User: The target is a TRAM domain-containing protein from unclassified Halobacteriales, possibly just one domain: MSLTERGATNTADANTEAGAETYRVVDAMDETGRMTVRAADGTSYTVVGTADRRISERLTDRAPGATVRLELSPAPSGTGYVVGRVLPGGLPAL

The starting minibinder is: SKELRRLIREIKILVKEIMNLPGFPKRIEASLTNFANERQTEENAVSDDMTKKEIREWAAIYEEHISFLKKLKKKIIAEAASQ

Co-folded model of the target and the binder:
Amino acid sequence: MSLTERGATNTADANTEAGAETYRVVDAMDETGRMTVRAADGTSYTVVGTADRRISERLTDRAPGATVRLELSPAPSGTGYVVGRVLPGGLPAL
Amino acid sequence: SKELRRLIREIKILVKEIMNLPGFPKRIEASLTNFANERQTEENAVSDDMTKKEIREWAAIYEEHISFLKKLKKKIIAEAASQ
Repeated sequence: MSLTERGATNTADANTEAGAETYRVVDAMDETGRMTVRAADGTSYTVVGTADRRISERLTDRAPGATVRLELSPAPSGTGYVVGRVLPGGLPAL
Repeated sequence: SKELRRLIREIKILVKEIMNLPGFPKRIEASLTNFANERQTEENAVSDDMTKKEIREWAAIYEEHISFLKKLKKKIIAEAASQ
């Protein structure tokens, strides 16, 4: 049997669906758990939730301008994104 | 976890050492200060219920931060010694 199911799959790249990426906080998390972040390419993402409360607690004190690594997934509602994982920010821009 | 807090403290100490060096370039002060503040925010969020995988991932990133800061410190010292 040949490889007929998934041939050349090198196009299955989806940056926002892959692992954690670096974002900059634009609007800090508000009391409803919503925040805005921006990717390096300038795309803004609205966070409407987190996978669990621990993740929300790690994000609640991040000020605008801070960098953070986030794993984002589209929200089930179809609007906005959910944070599944958070990692420390990167090196400073010097 | 205590391991993560220790690594973050090392980062904060290195930043202070760098900023107190003779010849510390003023142009990078704001960026380096913001870098340290972001680590403090992360430290406030460190909890004992982090998984072993989470701790390992965070530690690896902080070790990269420490390596970078040590190289930066050496560079500033070397530049001050030559000028």

Where do they meet?

Model: Binder helices 2 and 3 lie against the target's largely nonpolar end loop, Pro88 to Leu94. Nearby, the target offers Arg58 in a helix, Asp61 and Arg62 in a loop, and Arg69 and Leu87 in strands. All structures here are model-generated, and their effects on binding are predicted, not measured.

User: The first candidate is Lys2Arg/Thr41Pro/His65Gln. What changes?

Model: Binder Lys2 has no steady partner, Thr41 rests on target Asp61, and His65 touches target Leu91 while hydrogen-bonding to the Gly89 backbone. The candidate comes out ahead in the prediction, so all three edits carry forward.

The binder shifts: Pro41 meets target Arg58, and Gln65 bonds to the target's Gly90 backbone. Binder Glu38 trades its hydrogen bonds to target Thr67 for a salt bridge with Arg58, while binder Glu42 loses its bond to target Gly89. Better charge pairing may explain the gain, but no single edit can be credited.

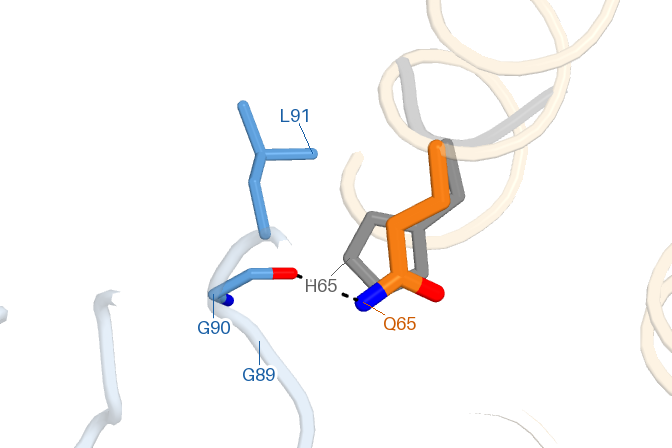
His65Gln near target Gly89, Gly90 and Leu91, with the old binder laid onto the new pose, the old side chain gray, the new one orange and target residues blue. Only one of the repeated predictions is pictured each time, with dashes for its possible hydrogen bonds; the text follows the consensus of the predictions, so the two can differ.

User: What about Phe35Tyr/Glu38Asn/Phe68Leu?

Model: Both phenylalanines cover target Leu91 and Pro92, with Phe68 also reaching Leu94, and Glu38 pairs with target Arg58 and Arg62. This candidate is far less likely to bind, by the model. No reliable pose emerges, possibly because it loses a negative charge and disturbs the nonpolar cover together.

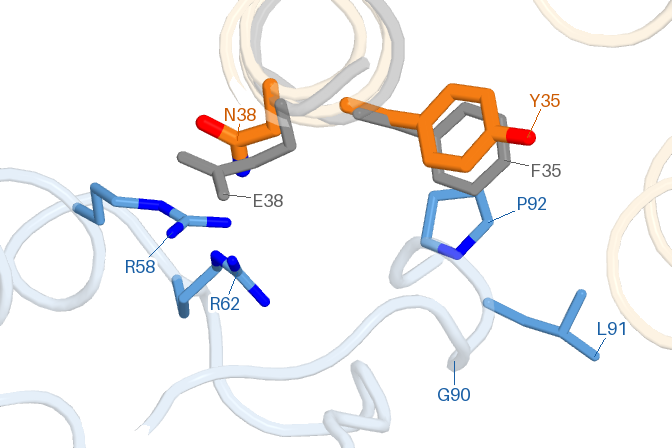
Phe35Tyr/Glu38Asn overlaid on the earlier pose, near target Arg58, Arg62, Leu91 and Pro92.

User: And Asn34Thr/Phe35Trp/Glu38Arg?

Model: Asn34 touches target Asp61, Phe35 lies on the target's end loop, and Glu38 bridges the two arginines. The edits are predicted to diminish binding sharply. The binder's placement is uncertain, but a positive Arg38 would plausibly be repelled by target Arg58 and Arg62.

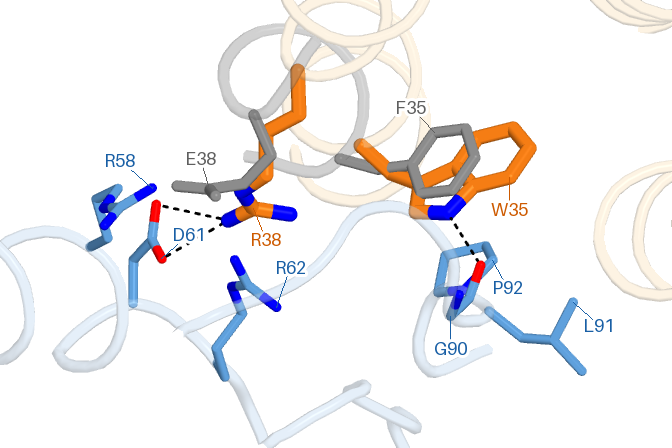
Phe35Trp/Glu38Arg with target Arg58, Asp61, Arg62, Leu91 and Pro92.

User: How does Ser31Leu/Trp58Tyr/Phe68Ile fare?

Model: Ser31 hydrogen-bonds to the target's Ala93 backbone, Trp58 sits on target Pro88, and Phe68 spans target Leu91, Pro92 and Leu94. In the prediction it comes out far behind, with no dependable contacts. Leucine cannot make serine's side-chain hydrogen bond, and the two smaller replacements may leave gaps.

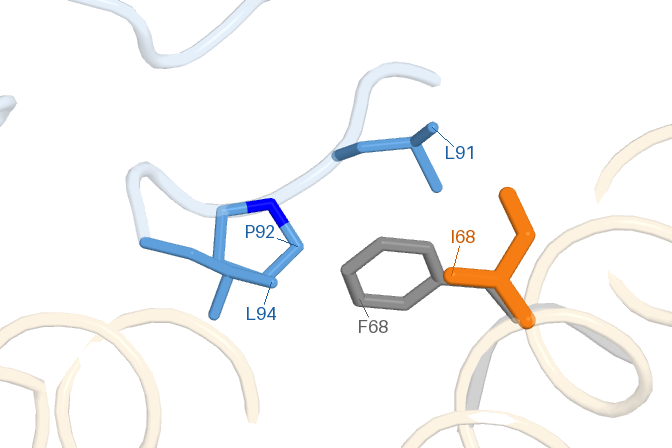
Phe68Ile overlaid on the earlier pose, beside target Leu91, Pro92 and Leu94.

User: What happens with Ile28Val/Glu42Asn/Ile61Val?

Model: Ile28 touches target Leu94, Glu42 meets target Pro88, and Ile61 lies against target Arg69 and Pro88. The set is expected to reduce affinity greatly, and the model cannot place it confidently. Each side chain gets shorter, which could loosen packing at both ends of the loop.

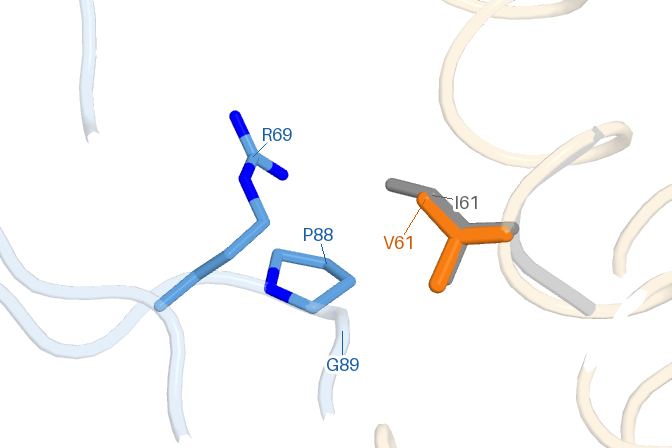
Ile61Val overlaid on the earlier pose, near target Arg69, Pro88 and Gly89.

User: And Leu32Ile/Glu38Asp/Glu63Lys?

Model: Leu32 rests on target Pro92, Glu38 both lies against and pairs with target Arg58 and Arg62, and Glu63 has no steady partner. These edits are predicted to boost binding, and they join the best design so far.

Ile32 keeps the Pro92 contact, Asp38 keeps both salt bridges, and Lys63 stays off the target. Binder Glu42 gains a salt bridge to target Arg58, although the binder's positive Arg39 also comes close to it. Two acids around that arginine may be what helps, but the edits are not tested separately.

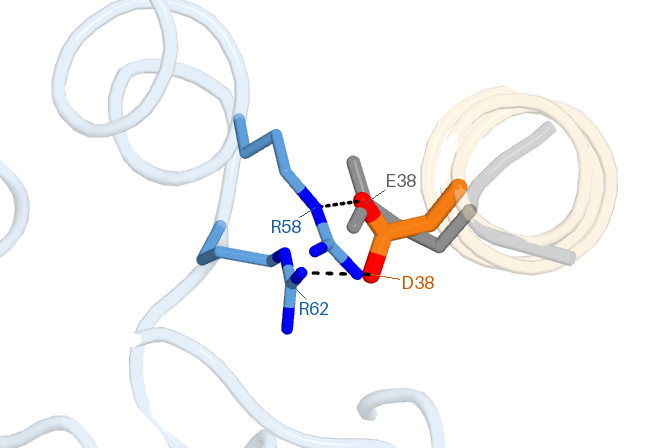
Glu38Asp with target Arg58 and Arg62.

User: What does Ser31Thr/Ala45Ser/Lys53Glu do?

Model: Ser31 bonds to the target's Ala93 backbone, while Ala45 and Lys53 now lack steady partners. By the model, the candidate is much less likely to bind. The pose shifts, and Thr31 leans on target Pro92 without that hydrogen bond. Binder Ile32 loses target Pro92, and binder Pro41 loses target Arg58. Threonine's extra methyl may change how the loop seats.

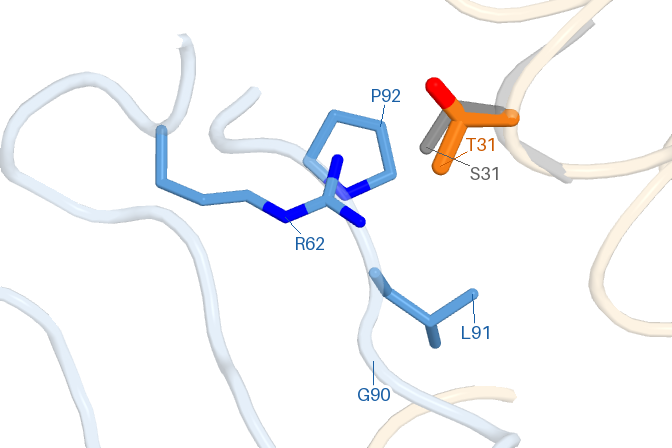
Ser31Thr near target Arg62, Gly90, Leu91 and Pro92, with the old binder laid onto the new pose.

User: How about Arg27Lys/Thr33Ile/Gln65Phe?

Model: Arg27 grazes target Leu94, Thr33 makes no lasting contact, and Gln65 bonds to the target's Gly90 backbone. This comes out far behind in the prediction, with no trustworthy pose. One likely cost is that a phenyl ring cannot replace glutamine's hydrogen bond.

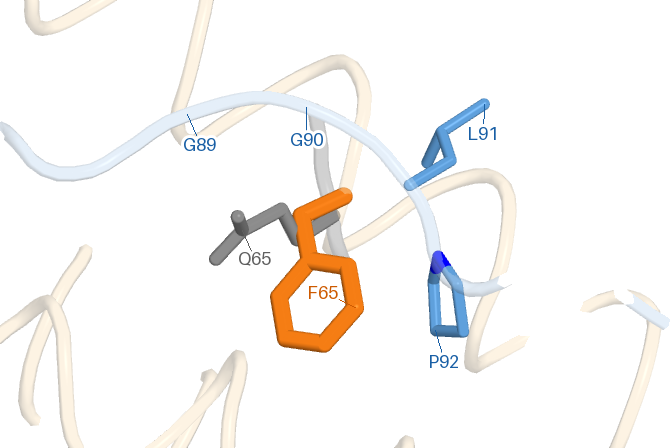
Gln65Phe with target Gly89, Gly90, Leu91 and Pro92.

User: And Phe35Met/Phe68Tyr/Leu72Tyr?

Model: The phenylalanines share target Leu91 and Pro92, and Leu72 joins Phe68 on target Leu94. A large reduction in affinity is expected. The new contacts are unresolved, though two added hydroxyls and extra bulk may suit this nonpolar patch poorly.

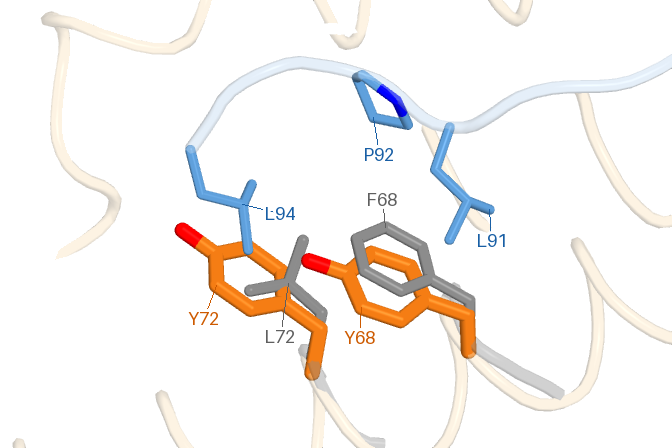
Phe68Tyr/Leu72Tyr overlaid on the earlier pose, beside target Leu91, Pro92 and Leu94.

User: What of Pro41Tyr/Glu42Asp/Tyr62Met?

Model: Pro41 rests on target Arg58, Glu42 pairs with that arginine, and both Glu42 and Tyr62 touch target Pro88. The combination is predicted to diminish binding greatly, and its pose is uncertain. Aspartate may be too short to reach both partners, though either other edit could matter as much.

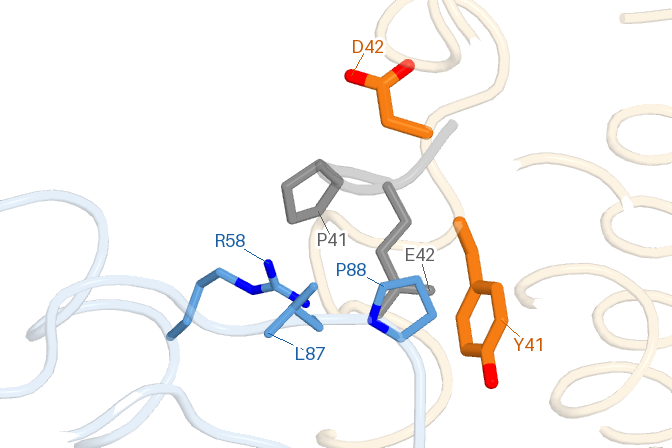
Pro41Tyr/Glu42Asp overlaid on the earlier pose, near target Arg58, Leu87 and Pro88.

User: How does Arg27Lys/Asp38Glu/Glu42Asp compare?

Model: Arg27 brushes target Leu94, Asp38 pairs with target Arg58 and Arg62, and Glu42 reaches target Arg58 and Pro88. It lands far behind in the prediction, without a reliable pose. Every charge is preserved, so side-chain reach or shape probably matters. Glu38 is tolerated in earlier designs, which casts some suspicion on Asp42.

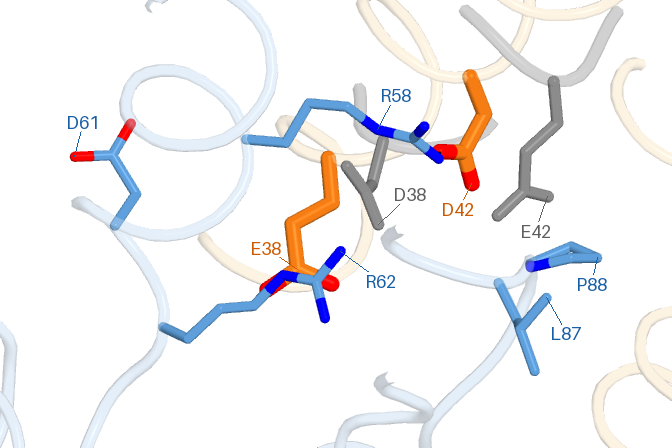
Asp38Glu/Glu42Asp with target Arg58, Arg62 and Pro88.

User: And Pro41Tyr/Trp58Leu/Ile61Asp?

Model: Pro41 touches target Arg58, binder Trp58 and Ile61 share target Pro88, and Ile61 also meets target Arg69. Binding is far less likely, by the model, and no clear arrangement emerges. Aspartate might pair with Arg69, but lost nonpolar packing around Pro88 could outweigh that.

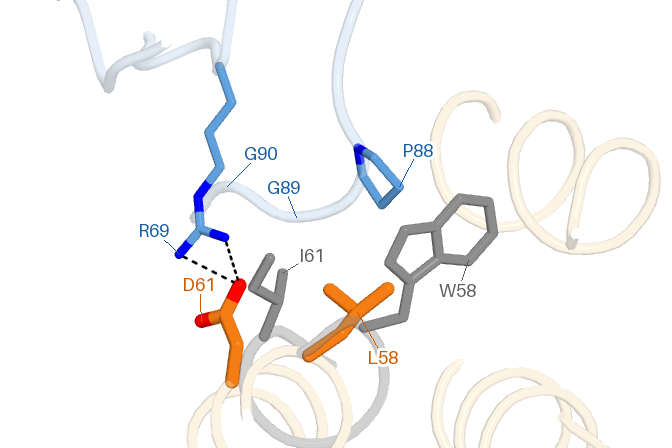
Trp58Leu/Ile61Asp with target Arg69, Pro88, Gly89 and Gly90.

User: What follows from Ser31Thr/Ala45Ser/Gln65Asn?

Model: Ser31 and Gln65 bond to the target backbone at Ala93 and Gly90, respectively, and Ala45 has no steady partner. The edits are expected to reduce affinity steeply, leaving the pose in doubt. Both bonding groups survive, but branching at 31 and shortening at 65 may misalign them.

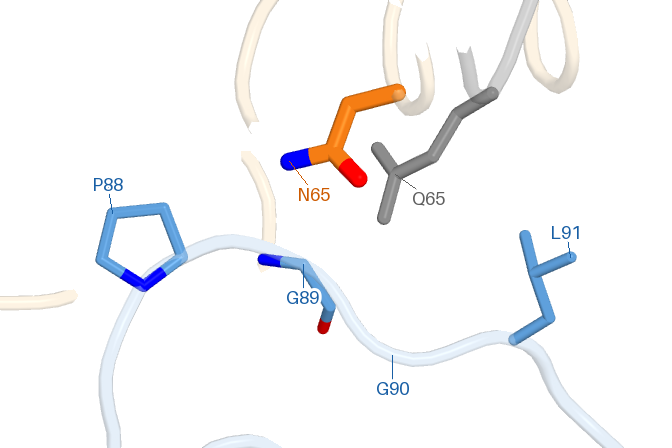
Gln65Asn with target Pro88, Gly89, Gly90 and Leu91.

User: What about Arg27Gln/Phe35Met/Phe68Tyr?

Model: Arg27 skims target Leu94, and the phenylalanines together cover target Leu91, Pro92 and Leu94. The prediction puts this candidate far behind.

Met35 and Tyr68 keep the same partners, but Gln27 has none and the binder shifts. Its Lys75 gains a bond to the target's Leu94 backbone, and its Ser31 swaps the Ala93 bond for contact with target Pro92. Binder Ile28 and Pro41 lose target Leu94 and Arg58, respectively. Replacements can apparently keep local contacts while unsettling others.

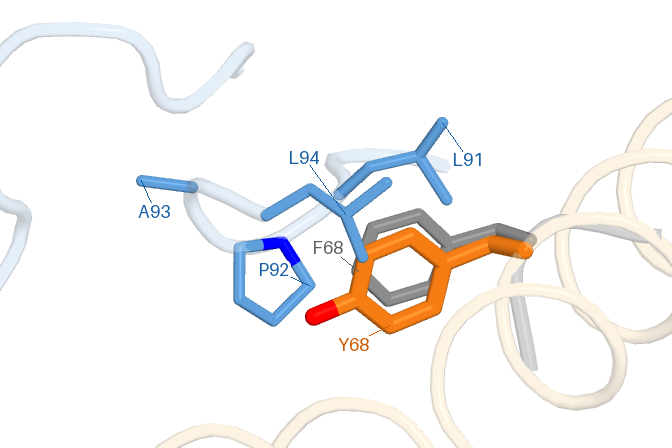
Phe68Tyr beside target Leu91 through Leu94, with the old binder laid onto the new pose.

User: And Arg27Lys/Asp38Glu/Gln65Phe?

Model: Arg27 lightly touches target Leu94, Asp38 bridges target Arg58 and Arg62, and Gln65 bonds to target Gly90. The model makes this much less likely to bind and offers no firm placement. Losing the backbone bond is a plausible cause, although Arg27Lys is never tested alone and cannot be assumed harmless.

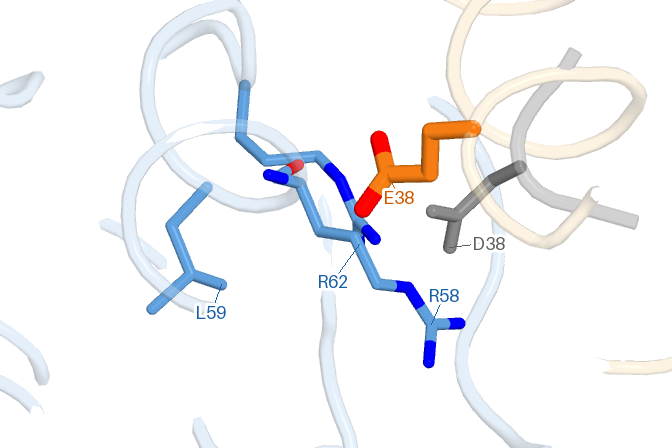
Asp38Glu overlaid on the earlier pose, near target Arg58, Leu59 and Arg62.

User: How does Asn34Ala/Pro41Lys/Ile61Val do?

Model: Asn34 rests on target Asp61, Pro41 on target Arg58, and Ile61 on target Arg69 and Pro88. It comes out behind in the prediction. Ala34 hardly reaches Asp61, Lys41 still lies on Arg58, and Val61 keeps Pro88 while exchanging Arg69 for target Gly89. Thinner packing and a positive charge beside an arginine may both contribute.

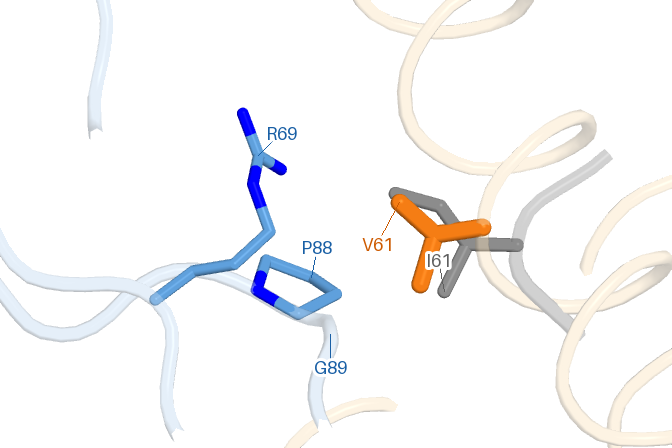
Ile61Val with target Arg69, Pro88 and Gly89.

User: What happens with Ile32Trp/Glu42Leu/Phe68Met?

Model: Ile32 touches target Pro92, Glu42 meets target Arg58 and Pro88, and Phe68 covers the loop's far end. These edits are predicted to diminish binding severely. The contacts cannot be read with confidence, but leucine cannot form a salt bridge, and tryptophan may crowd Pro92.

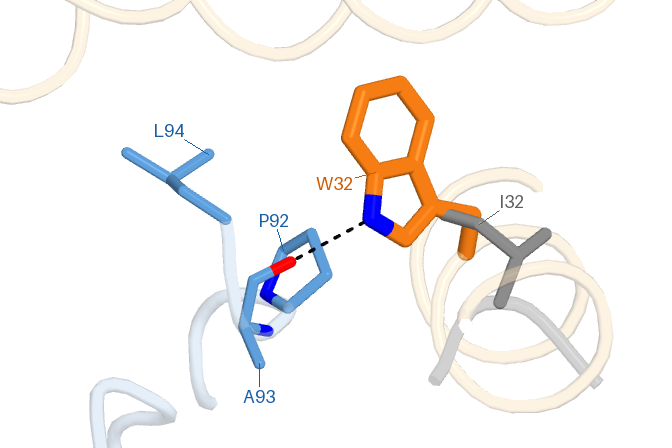
Ile32Trp with target Pro92, Ala93 and Leu94.

User: And Ile32Leu/Gln65Tyr/Phe68Tyr?

Model: Ile32 sits on target Pro92, Gln65 bonds to target Gly90, and Phe68 spans target Leu91, Pro92 and Leu94. Much reduced affinity is expected, with no settled pose. Leu32 is accommodated in earlier designs, so the tyrosines seem likelier causes, perhaps by crowding the loop.

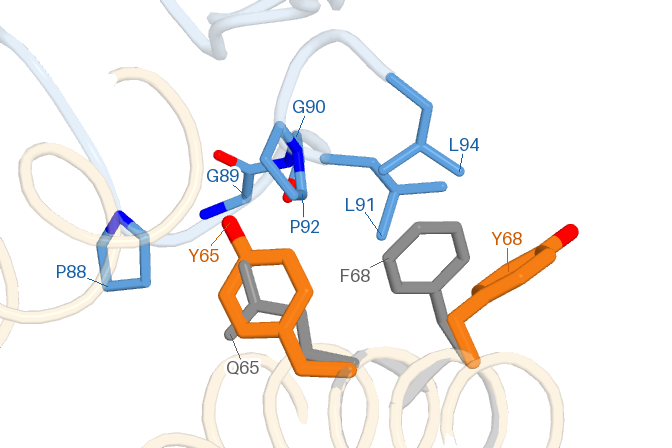
Gln65Tyr/Phe68Tyr overlaid on the earlier pose, along target Pro88 through Pro92 and Leu94.

User: What about Ser31Lys/Ile32Pro/Asp38Ser?

Model: Ser31 bonds to target Ala93, Ile32 touches target Pro92, and Asp38 pairs with target Arg58 and Arg62. The candidate is far less likely to bind, by the model, and cannot be placed reliably. Serine removes the charge behind those salt bridges, and proline here may distort helix 2.

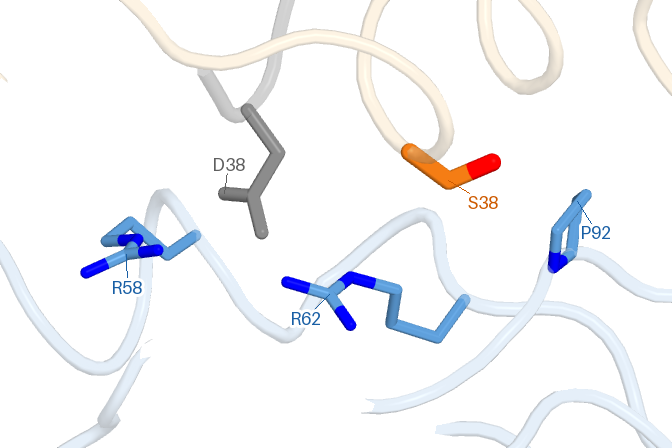
Asp38Ser overlaid on the earlier pose, with target Arg58, Arg62 and Pro92.

User: Which design is best overall?

Model: The one combining Lys2Arg/Thr41Pro/His65Gln with Leu32Ile/Glu38Asp/Glu63Lys. It comes out far ahead of the start in the prediction, with a confidently modelled interface.

Its sequence is: SRELRRLIREIKILVKEIMNLPGFPKRIEASITNFANDRQPEENAVSDDMTKKEIREWAAIYKEQISFLKKLKKKIIAEAASQ

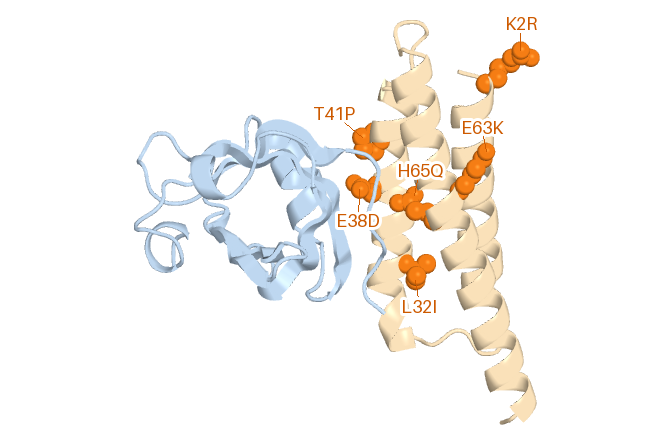
The whole final complex, with the target pale blue, the binder pale orange and side chains that differ from the start as orange spheres.

User: So what does this target want from a binder?

Model: The predictions favor a close nonpolar fit along the target's end loop. Binder Phe35 and Phe68 cover target Leu91 and Pro92, with Ile32 also on Pro92. Binder Ile28, Phe68 and Leu72 surround target Leu94, while binder Trp58, Ile61 and Tyr62 gather on target Pro88. Polar side chains of suitable reach, binder Ser31 and Gln65, hydrogen-bond to the loop's backbone.

Beside the loop, the predictions favor acids: binder Asp38 facing target Arg58 and Arg62, and the longer Glu42 reaching target Arg58 and Pro88. Binder Pro41 and Asn34 add packing on target Arg58 and Asp61, respectively.

They disfavor sets that remove or reverse those negative charges, trim the packing around Pro88, replace the phenylalanines, or alter Ser31 or Gln65, even conservatively. Because every candidate changes several residues, each position's preference remains an inference.